# Designing a nanobody against RsfS

Our target is the ribosomal silencing factor RsfS from Nitrospirales.

Target sequence: MNPRSKALEAAQAAIETKARDIVIFEVGELTTIADYMVICSAQSHRQVQAVMRHVENRLKNLKTLPQSIEGTEAAVWILMDYGDIMVHIFTNDIREYYGLDSVWGDAPSQVFENEPSTMAAGRTMG

Starting nanobody, numbered sequentially along the chain: QVQLQESGGGSVQAGGSLKLSCAASGRTSNILSTGWFRQAPGQDREFVATIMRGGGTLYADSVKGRFTISRDNAKNTGYLQMNSLKPEDTAVYYCAAGLLPYLTRVRYVDYWGQGTQVTVSS

A model of the two together, with the target as the first chain:
């Protein structure tokens, strides 16, 4: 699976577990560490771990395994290293504090949103 | 560009202590984590300790309880306090900095210092 597809699948998993502020940064022109950084937030340490497990399970079902996962005990900033992509899962306060989004602010990015069910109800009634 | 300069290396008897310093200069605003790696002759560079800008730390098992990593953000300087030193701690110690948390692998490191020698005599 190519790096962009891996990043999109990871973002989809984050959407499904109700992560917030989901962004993919295309960082390959700025660093050799990865081609894409997927960044998202969760409300609690438990939700951070749940997002991590769902990302892992979704990609595993697509025959994609991480090289390493860091930060799972404290679960305030989990890093999932897939080689060509990295997935960062934060609690809201830790993401704001470290400002990783600003580090990659010059990179092309794609924002994903968790849409509330009210939008689906409005569309189907119209 | 970020430059890292280590200091504080030297020779000490087993059981002694040393404190290493790493001064960072240049575009340091993007540095989220710093750390230390070491390399003994004929061996690969190995992880020692890492600290995130907000204070989270990790240590290699071989140094846990003996070494303490810290950071002075106002001075852009990191420190490694090394206590209860053993001959096995003899190595060149490298300061590391990066844009990722948990600088636990050489591949995660964006910037390296020149290295400082630590020698522990029995």
């Amino acid at each position: 699976m190519n790096p962009r597809s891996k990043a999109l699948e990871a973002a989809q998993a984050a959407i499904e577990t109700k992560a917030r502020d989901i962004v993919i940064f295309e960082v390959g022109e700025l660093t050799t560490i990865a081609d894409y950084m997927v960044i998202c937030s969760a409300q609690s340490h438990r939700q951070v771990q749940a997002v991590m497990r769902h990302v892992e399970n979704r990609l595993k079902n697509l025959k994609t395994l991480p090289q390493s996962i860091e930060g799972t005990e404290a679960a305030v900033w989990i890093l999932m290293d897939y080689g060509d992509i990295m997935v960062h899962i934060f609690t809201n306060d830790i993401r704001e504090y470290y400002g990783l989004d600003s580090v990659w602010g010059d990179a092309p990015s794609q924002v994903f949103e968790n849409e509330p069910s009210t939008m689906a109800a409005g569309r189907t009634m119209g | 560009q970020v430059q890292l300069q280590e200091s504080g290396g030297g020779s000490v008897q087993a059981g002694g202590s040393l404190k290493l310093s790493c001064a960072a200069s240049g575009r340091t605003s993007n540095i989220l984590s710093t750390g230390w790696f070491r390399q003994a002759p004929g061996q690969d560079r190995e992880f020692v300790a890492t600290i995130m800008r907000g204070g989270g730390t990790l240590y290699a098992d071989s140094v846990k309880g003996r070494f303490t990593i810290s950071r002075d953000n106002a001075k852009n300087t990191g420190y490694l306090q090394m206590n209860s030193l053993k001959p096995e701690d003899t190595a060149v110690y490298y300061c590391a900095a990066g844009l990722l948390p948990y600088l636990t692998r050489v591949r995660y490191v964006d910037y390296w210092g020149q290295g400082t020698q630590v020698t522990v005599s029995s």

Every structure here, and every gain, loss or tie in binding, is a computational estimate rather than a measurement.

## L99F, Y102F and Y108A

We begin in the binder's CDR3, with the starting design as the reference. L99 rests on target V103, Y102 touches target E70 and G71 and hydrogen-bonds to the W77 backbone, and Y108 hydrogen-bonds to target S68 and D81.

These mutations leave a weaker predicted binder, with no reliable placement on the target. Removing two hydroxyls and a ring may cost too many anchors.

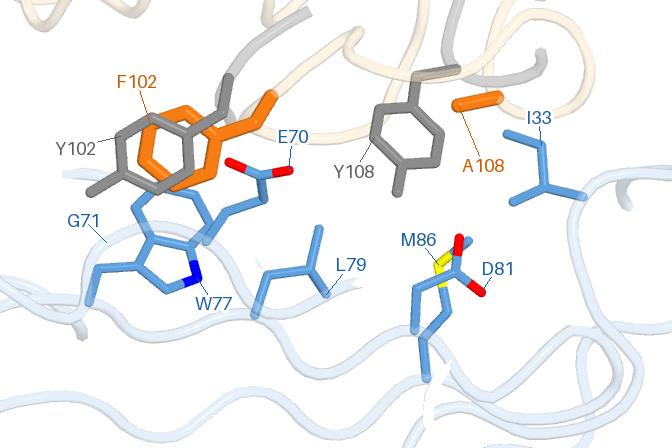
Y102F and Y108A near target E70, W77, D81 and M86, with old side chains gray, new ones orange and target residues blue. Here and below, any dashes link polar atoms that lie close in one sampled model; the description keeps to bonds found in a majority of the models.

## N30M and L99Y

Binder N30, in CDR1, only grazes target V103, where binder L99 also packs.

With these mutations, the target is predicted to find an essentially unchanged partner. M30 reaches target S102 and V103, and Y99 keeps the V103 contact, but the extra packing apparently adds little. We keep the reference.

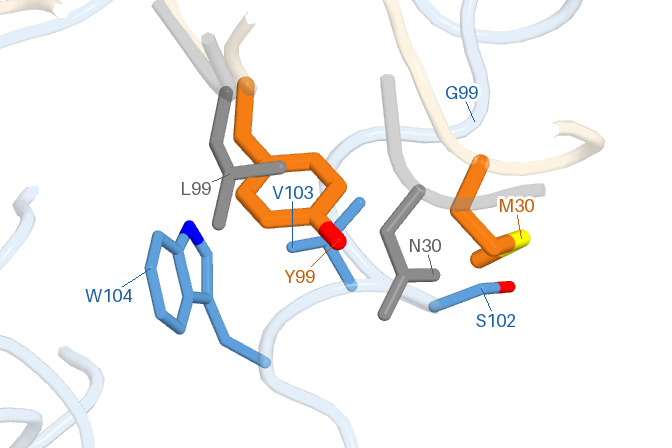
N30M and L99Y beside target S102, V103 and W104.

## L32I, T104N and R107F

Binder L32 lies against target L100 and V103. In CDR3, T104 hydrogen-bonds to target E70, while R107 bonds to the target's I33 backbone and forms a salt bridge with D81.

Relative to the reference, this variant is a far poorer predicted binder, and its pose is uncertain. Phenylalanine can replace neither of arginine's polar links, a plausible cause, though the mutations are not separated.

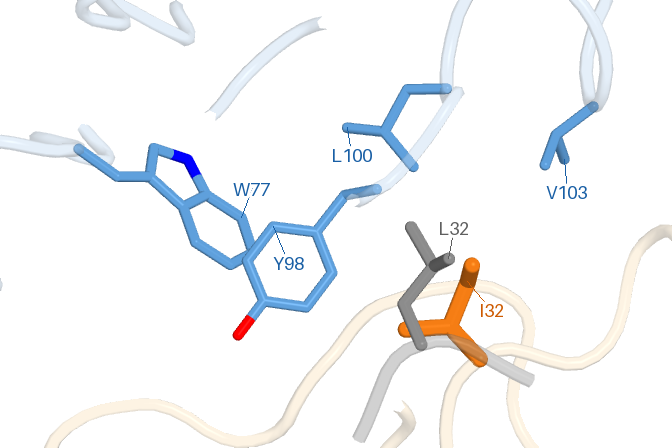
L32I near target Y98, L100 and V103.

## L32W and R53F

Here we change binder L32, on target L100 and V103, together with CDR2's R53, which leans on target Y98 and hydrogen-bonds to its backbone.

The prediction: a worse binder. No dependable pose emerges. Tryptophan may crowd the helical patch, and phenylalanine cannot make arginine's side-chain hydrogen bond.

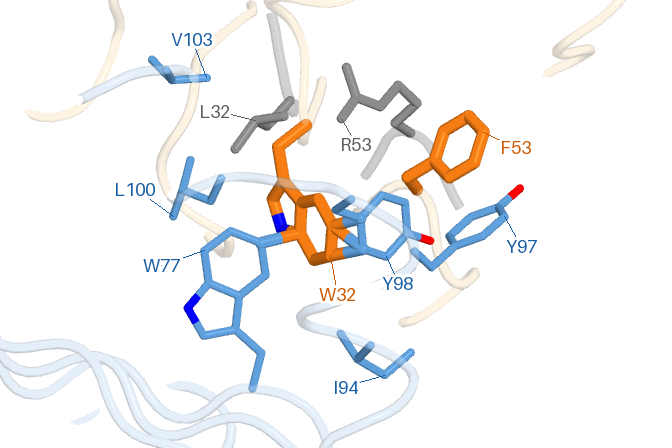
L32W and R53F near target Y97, Y98, L100 and V103.

## M52E and R105K

Binder M52, in CDR2, packs against target W77 and Y98. R105, in CDR3, merely brushes target Q67, S68 and E70.

After these mutations, the binder is predicted to hold on far more tightly than the reference does. K105 hydrogen-bonds to target S68 and forms a salt bridge with E70, while E52 keeps only Y98. The shorter lysine may place its charge better, although either mutation could contribute. This becomes the reference.

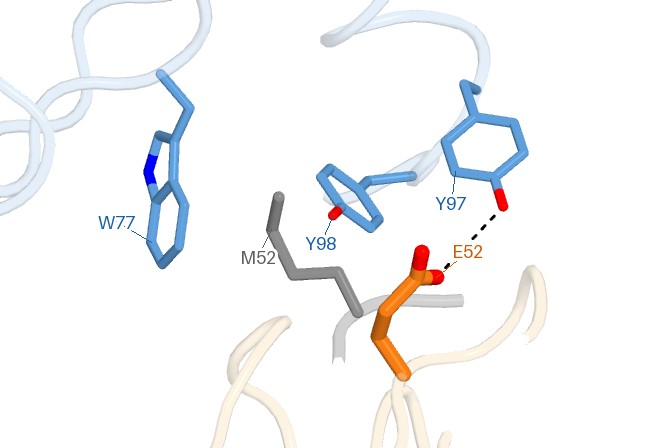
M52E beside target W77, Y97 and Y98.

## L32F and L100Y

Now two binder leucines become aromatic: L32, on target L100 and V103, and CDR3's L100, on target I33, M86 and W104.

Predicted binding falls sharply against the reference. The complex has no convincing pose, perhaps because rigid rings fit these hydrophobic sites poorly.

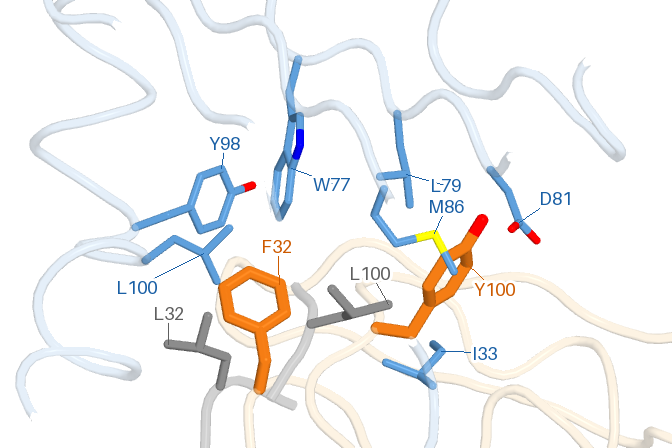
L32F and L100Y near target I33, M86, Y98 and L100.

## N30R, L32M and L58N

Binder N30 now touches target V103, and L32 touches target L100 and V103. L58, in CDR2, has no lasting contact.

These mutations leave a stronger predicted binder. R30 packs against target L30 and V103, hydrogen-bonds to the V103 backbone and forms a salt bridge with D106. M32 meets target Y98 and V103, while N58 stays off the interface. Arginine's reach and methionine's flexibility may both help. We carry all three forward.

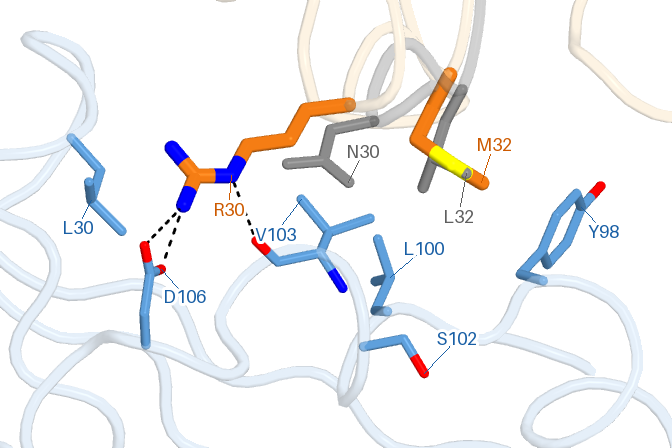
N30R and L32M among target L30, Y98, V103 and D106.

## L100F and Y102F

In this reference, binder L100 contacts target I33, H88 and L100. Binder Y102 packs on target E70 and W77 and hydrogen-bonds to E70.

The target is predicted to find this variant a much looser partner. F100 touches target I33, M37, M86 and H88, and F102 spreads onto G71 and L79 but loses the hydrogen bond. Binder P101 also leaves target Y98, so the broader packing may come at the expense of the loop's fit.

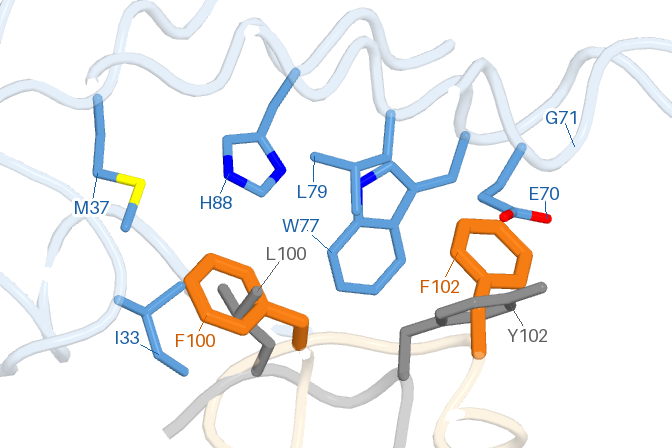
L100F and Y102F near target I33, M37, E70, W77 and H88.

## R30Y and L100M

We next replace binder R30, with its links to target L30, V103 and D106, and binder L100, on target I33, H88 and L100.

Together they make a much poorer predicted binder. Y30 retains only a hydrogen bond to target D106, while M100 extends to target M37, L79 and M86. Losing arginine's charge and packing may matter, but methionine could share the blame.

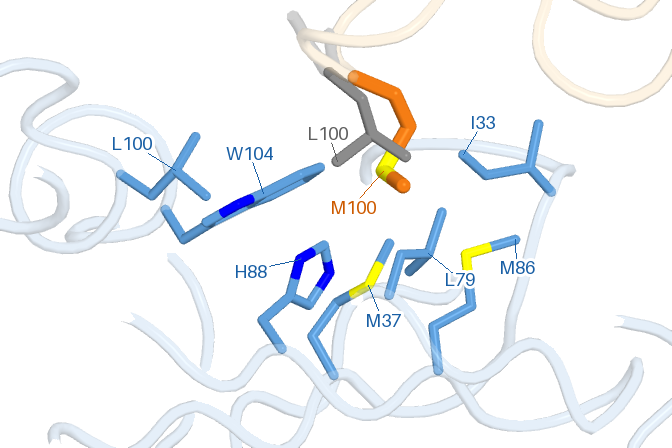
L100M among target I33, M37, L79, M86 and H88.

## L100N and D110N

Binder L100 again starts on target I33, H88 and L100, and CDR3's D110 hydrogen-bonds to target T31.

The prediction: a far worse binder. The pose shifts, N100 ends up on target W77, and N110 loses its bond to T31. A polar amide probably suits the leucine's largely hydrophobic site badly.

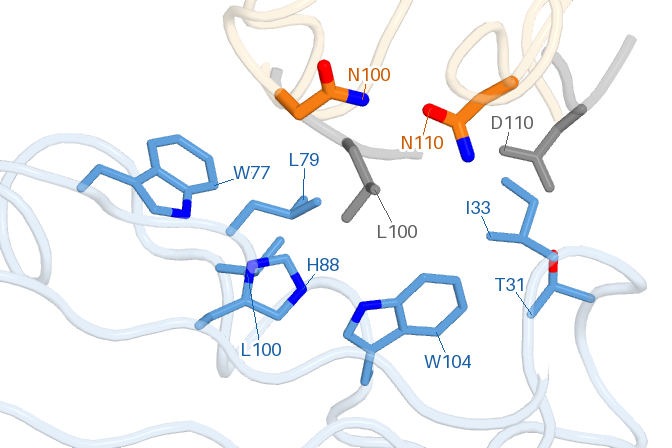
L100N and D110N near target T31, I33, W77 and H88.

## L100I and Y102L

This variant changes binder L100, in that same site, and Y102, which touches target W77 and hydrogen-bonds to E70.

The binder is now predicted to grip more tightly than the reference. I100 settles on target I33 and M37, and L102 keeps the packing on E70 and W77. Binder Y108 trades its bond to target D81 for one to E70, and D110 gains one to the target's T32 backbone. Compact aliphatic side chains may seat the whole loop better. This pair gives our new reference.

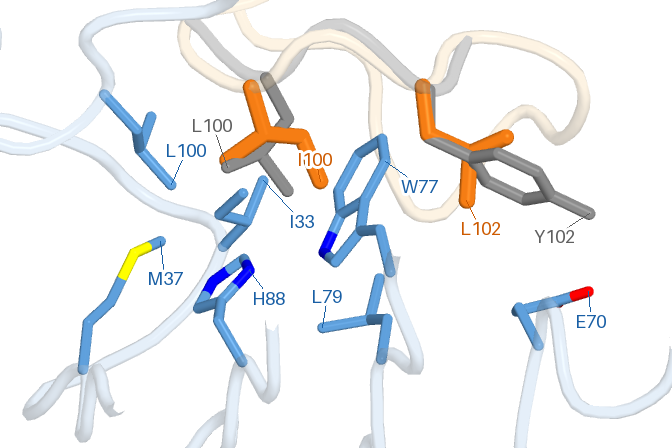
L100I and Y102L beside target I33, M37, E70 and W77.

## I100V and Y108E

Binder I100 sits on target I33 and M37. Binder Y108 hydrogen-bonds to target S68 and E70 and covers L79 and M86.

Predicted binding drops steeply, and the pose becomes unreliable. Glutamate removes the ring and would put negative charge near target E70 and D81, while valine may underfill its site.

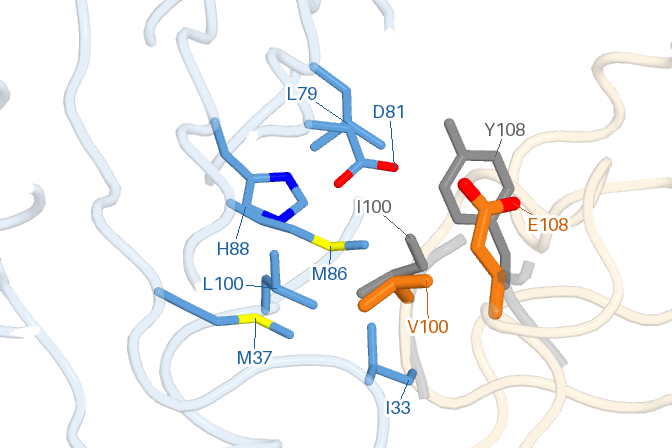
I100V and Y108E near target I33, M37, L79, D81 and M86.

## L99D and I100F

Binder L99 now packs against target T31 and W104, next to I100 on target I33 and M37.

These mutations leave a much weaker predicted binder. D99 makes no stable contact, and F100 leaves target M37 for L79, M86 and H88 while keeping I33. Charge probably cannot replace the leucine's packing, and once again a ring at binder position 100 accompanies a large loss.

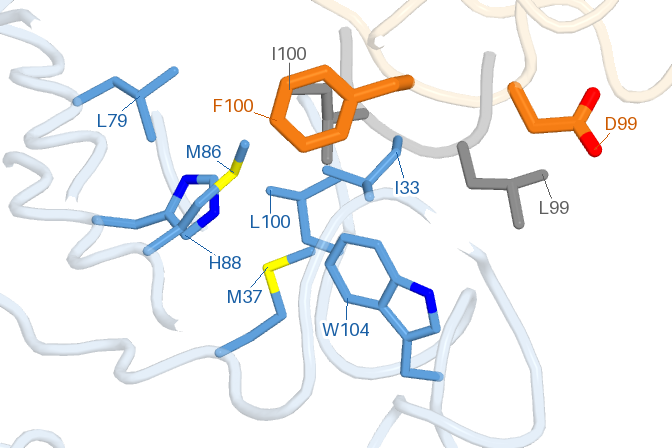
L99D and I100F near target I33, M86, H88 and W104.

## G55R and L99Y

Binder G55, in CDR2, skims target Y97, and L99 rests on target T31 and W104.

The target is predicted to find this a looser partner. Y99 keeps both contacts and R55 finds no steady one, but binder G54 loses its backbone bond to target Y97, and Y108 its bonds to S68 and E70. Since L99Y appeared earlier in a neutral variant, replacing the flexible glycine is a suspect, though the background differs.

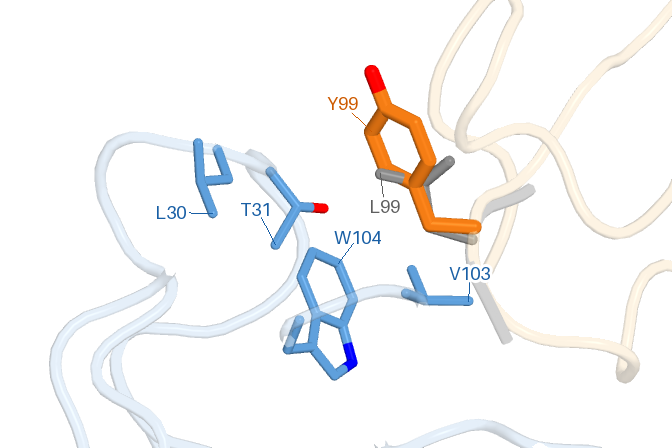
L99Y near target T31, V103 and W104.

## G54F and P101A

Binder G54 hydrogen-bonds through its backbone to target Y97, and P101 packs against target W77 and Y98.

Relative to the reference, this is a far poorer predicted binder. F54 packs on target Y97 and Y98 but loses the backbone bond. A101 keeps proline's partners, yet binder Y108 and D110 lose bonds to target E70 and T32. Glycine and proline may be holding their loops in useful shapes.

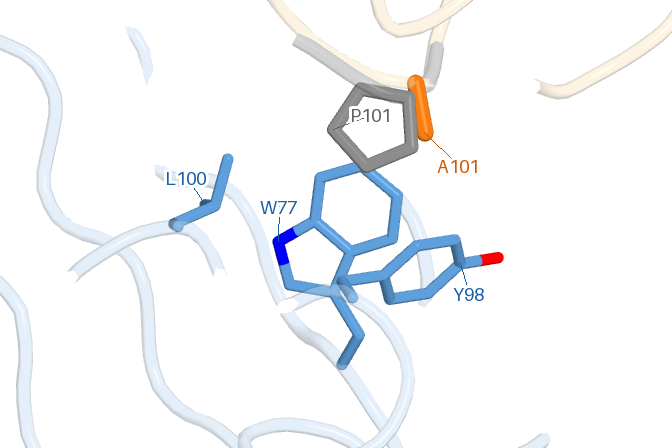
P101A beside target W77, Y98 and L100.

## What the predictions favor

The best design carries N30R, L32M, M52E, L58N, L100I, Y102L and R105K. It has a confidently modelled interface and is predicted to bind far better than the start.

Final sequence: QVQLQESGGGSVQAGGSLKLSCAASGRTSRIMSTGWFRQAPGQDREFVATIERGGGTNYADSVKGRFTISRDNAKNTGYLQMNSLKPEDTAVYYCAAGLIPLLTKVRYVDYWGQGTQVTVSS

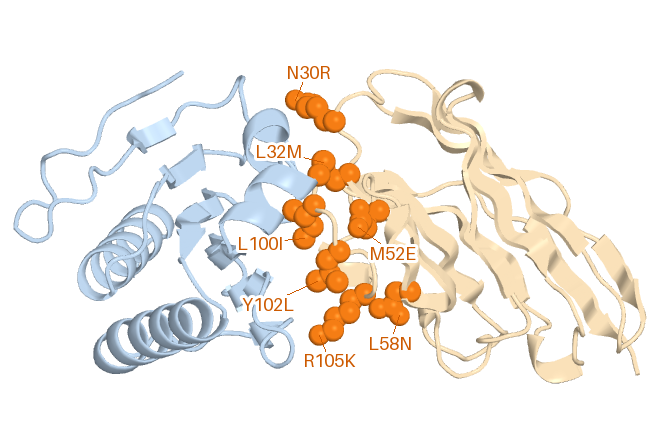
The final complex, with the target pale blue, the binder pale orange and side chains that differ from the start as orange spheres.

Because mutations always come in groups, these preferences are inferences. The predictions favor a hydrophobic CDR3 stretch: binder L99 on target T31 and W104, I100 on I33 and M37, P101 on W77 and Y98, and L102 on E70 and W77.

Beside it, they favor positive charge against the target's acids, with binder K105 on E70 and R107 on D81. Binder Y108 supplies a hydroxyl for target S68 and E70 and a ring for L79 and M86, while binder D110 hydrogen-bonds to target T31 and T32.

On the target's helical patch, they favor flexible M32 against Y98, L100 and V103, E52 hydrogen-bonding to Y98, and G54 bonding to Y97. Binder R30 packs on target V103, though its salt bridge to D106 is absent from the final model.

They argue against rings at binder positions 32 and 100, an acid at 99 or 108, an amide at 100, and replacing R107, P101 or the glycines at 54 and 55. On this target, a side chain that fits appears to matter more than one that touches more residues.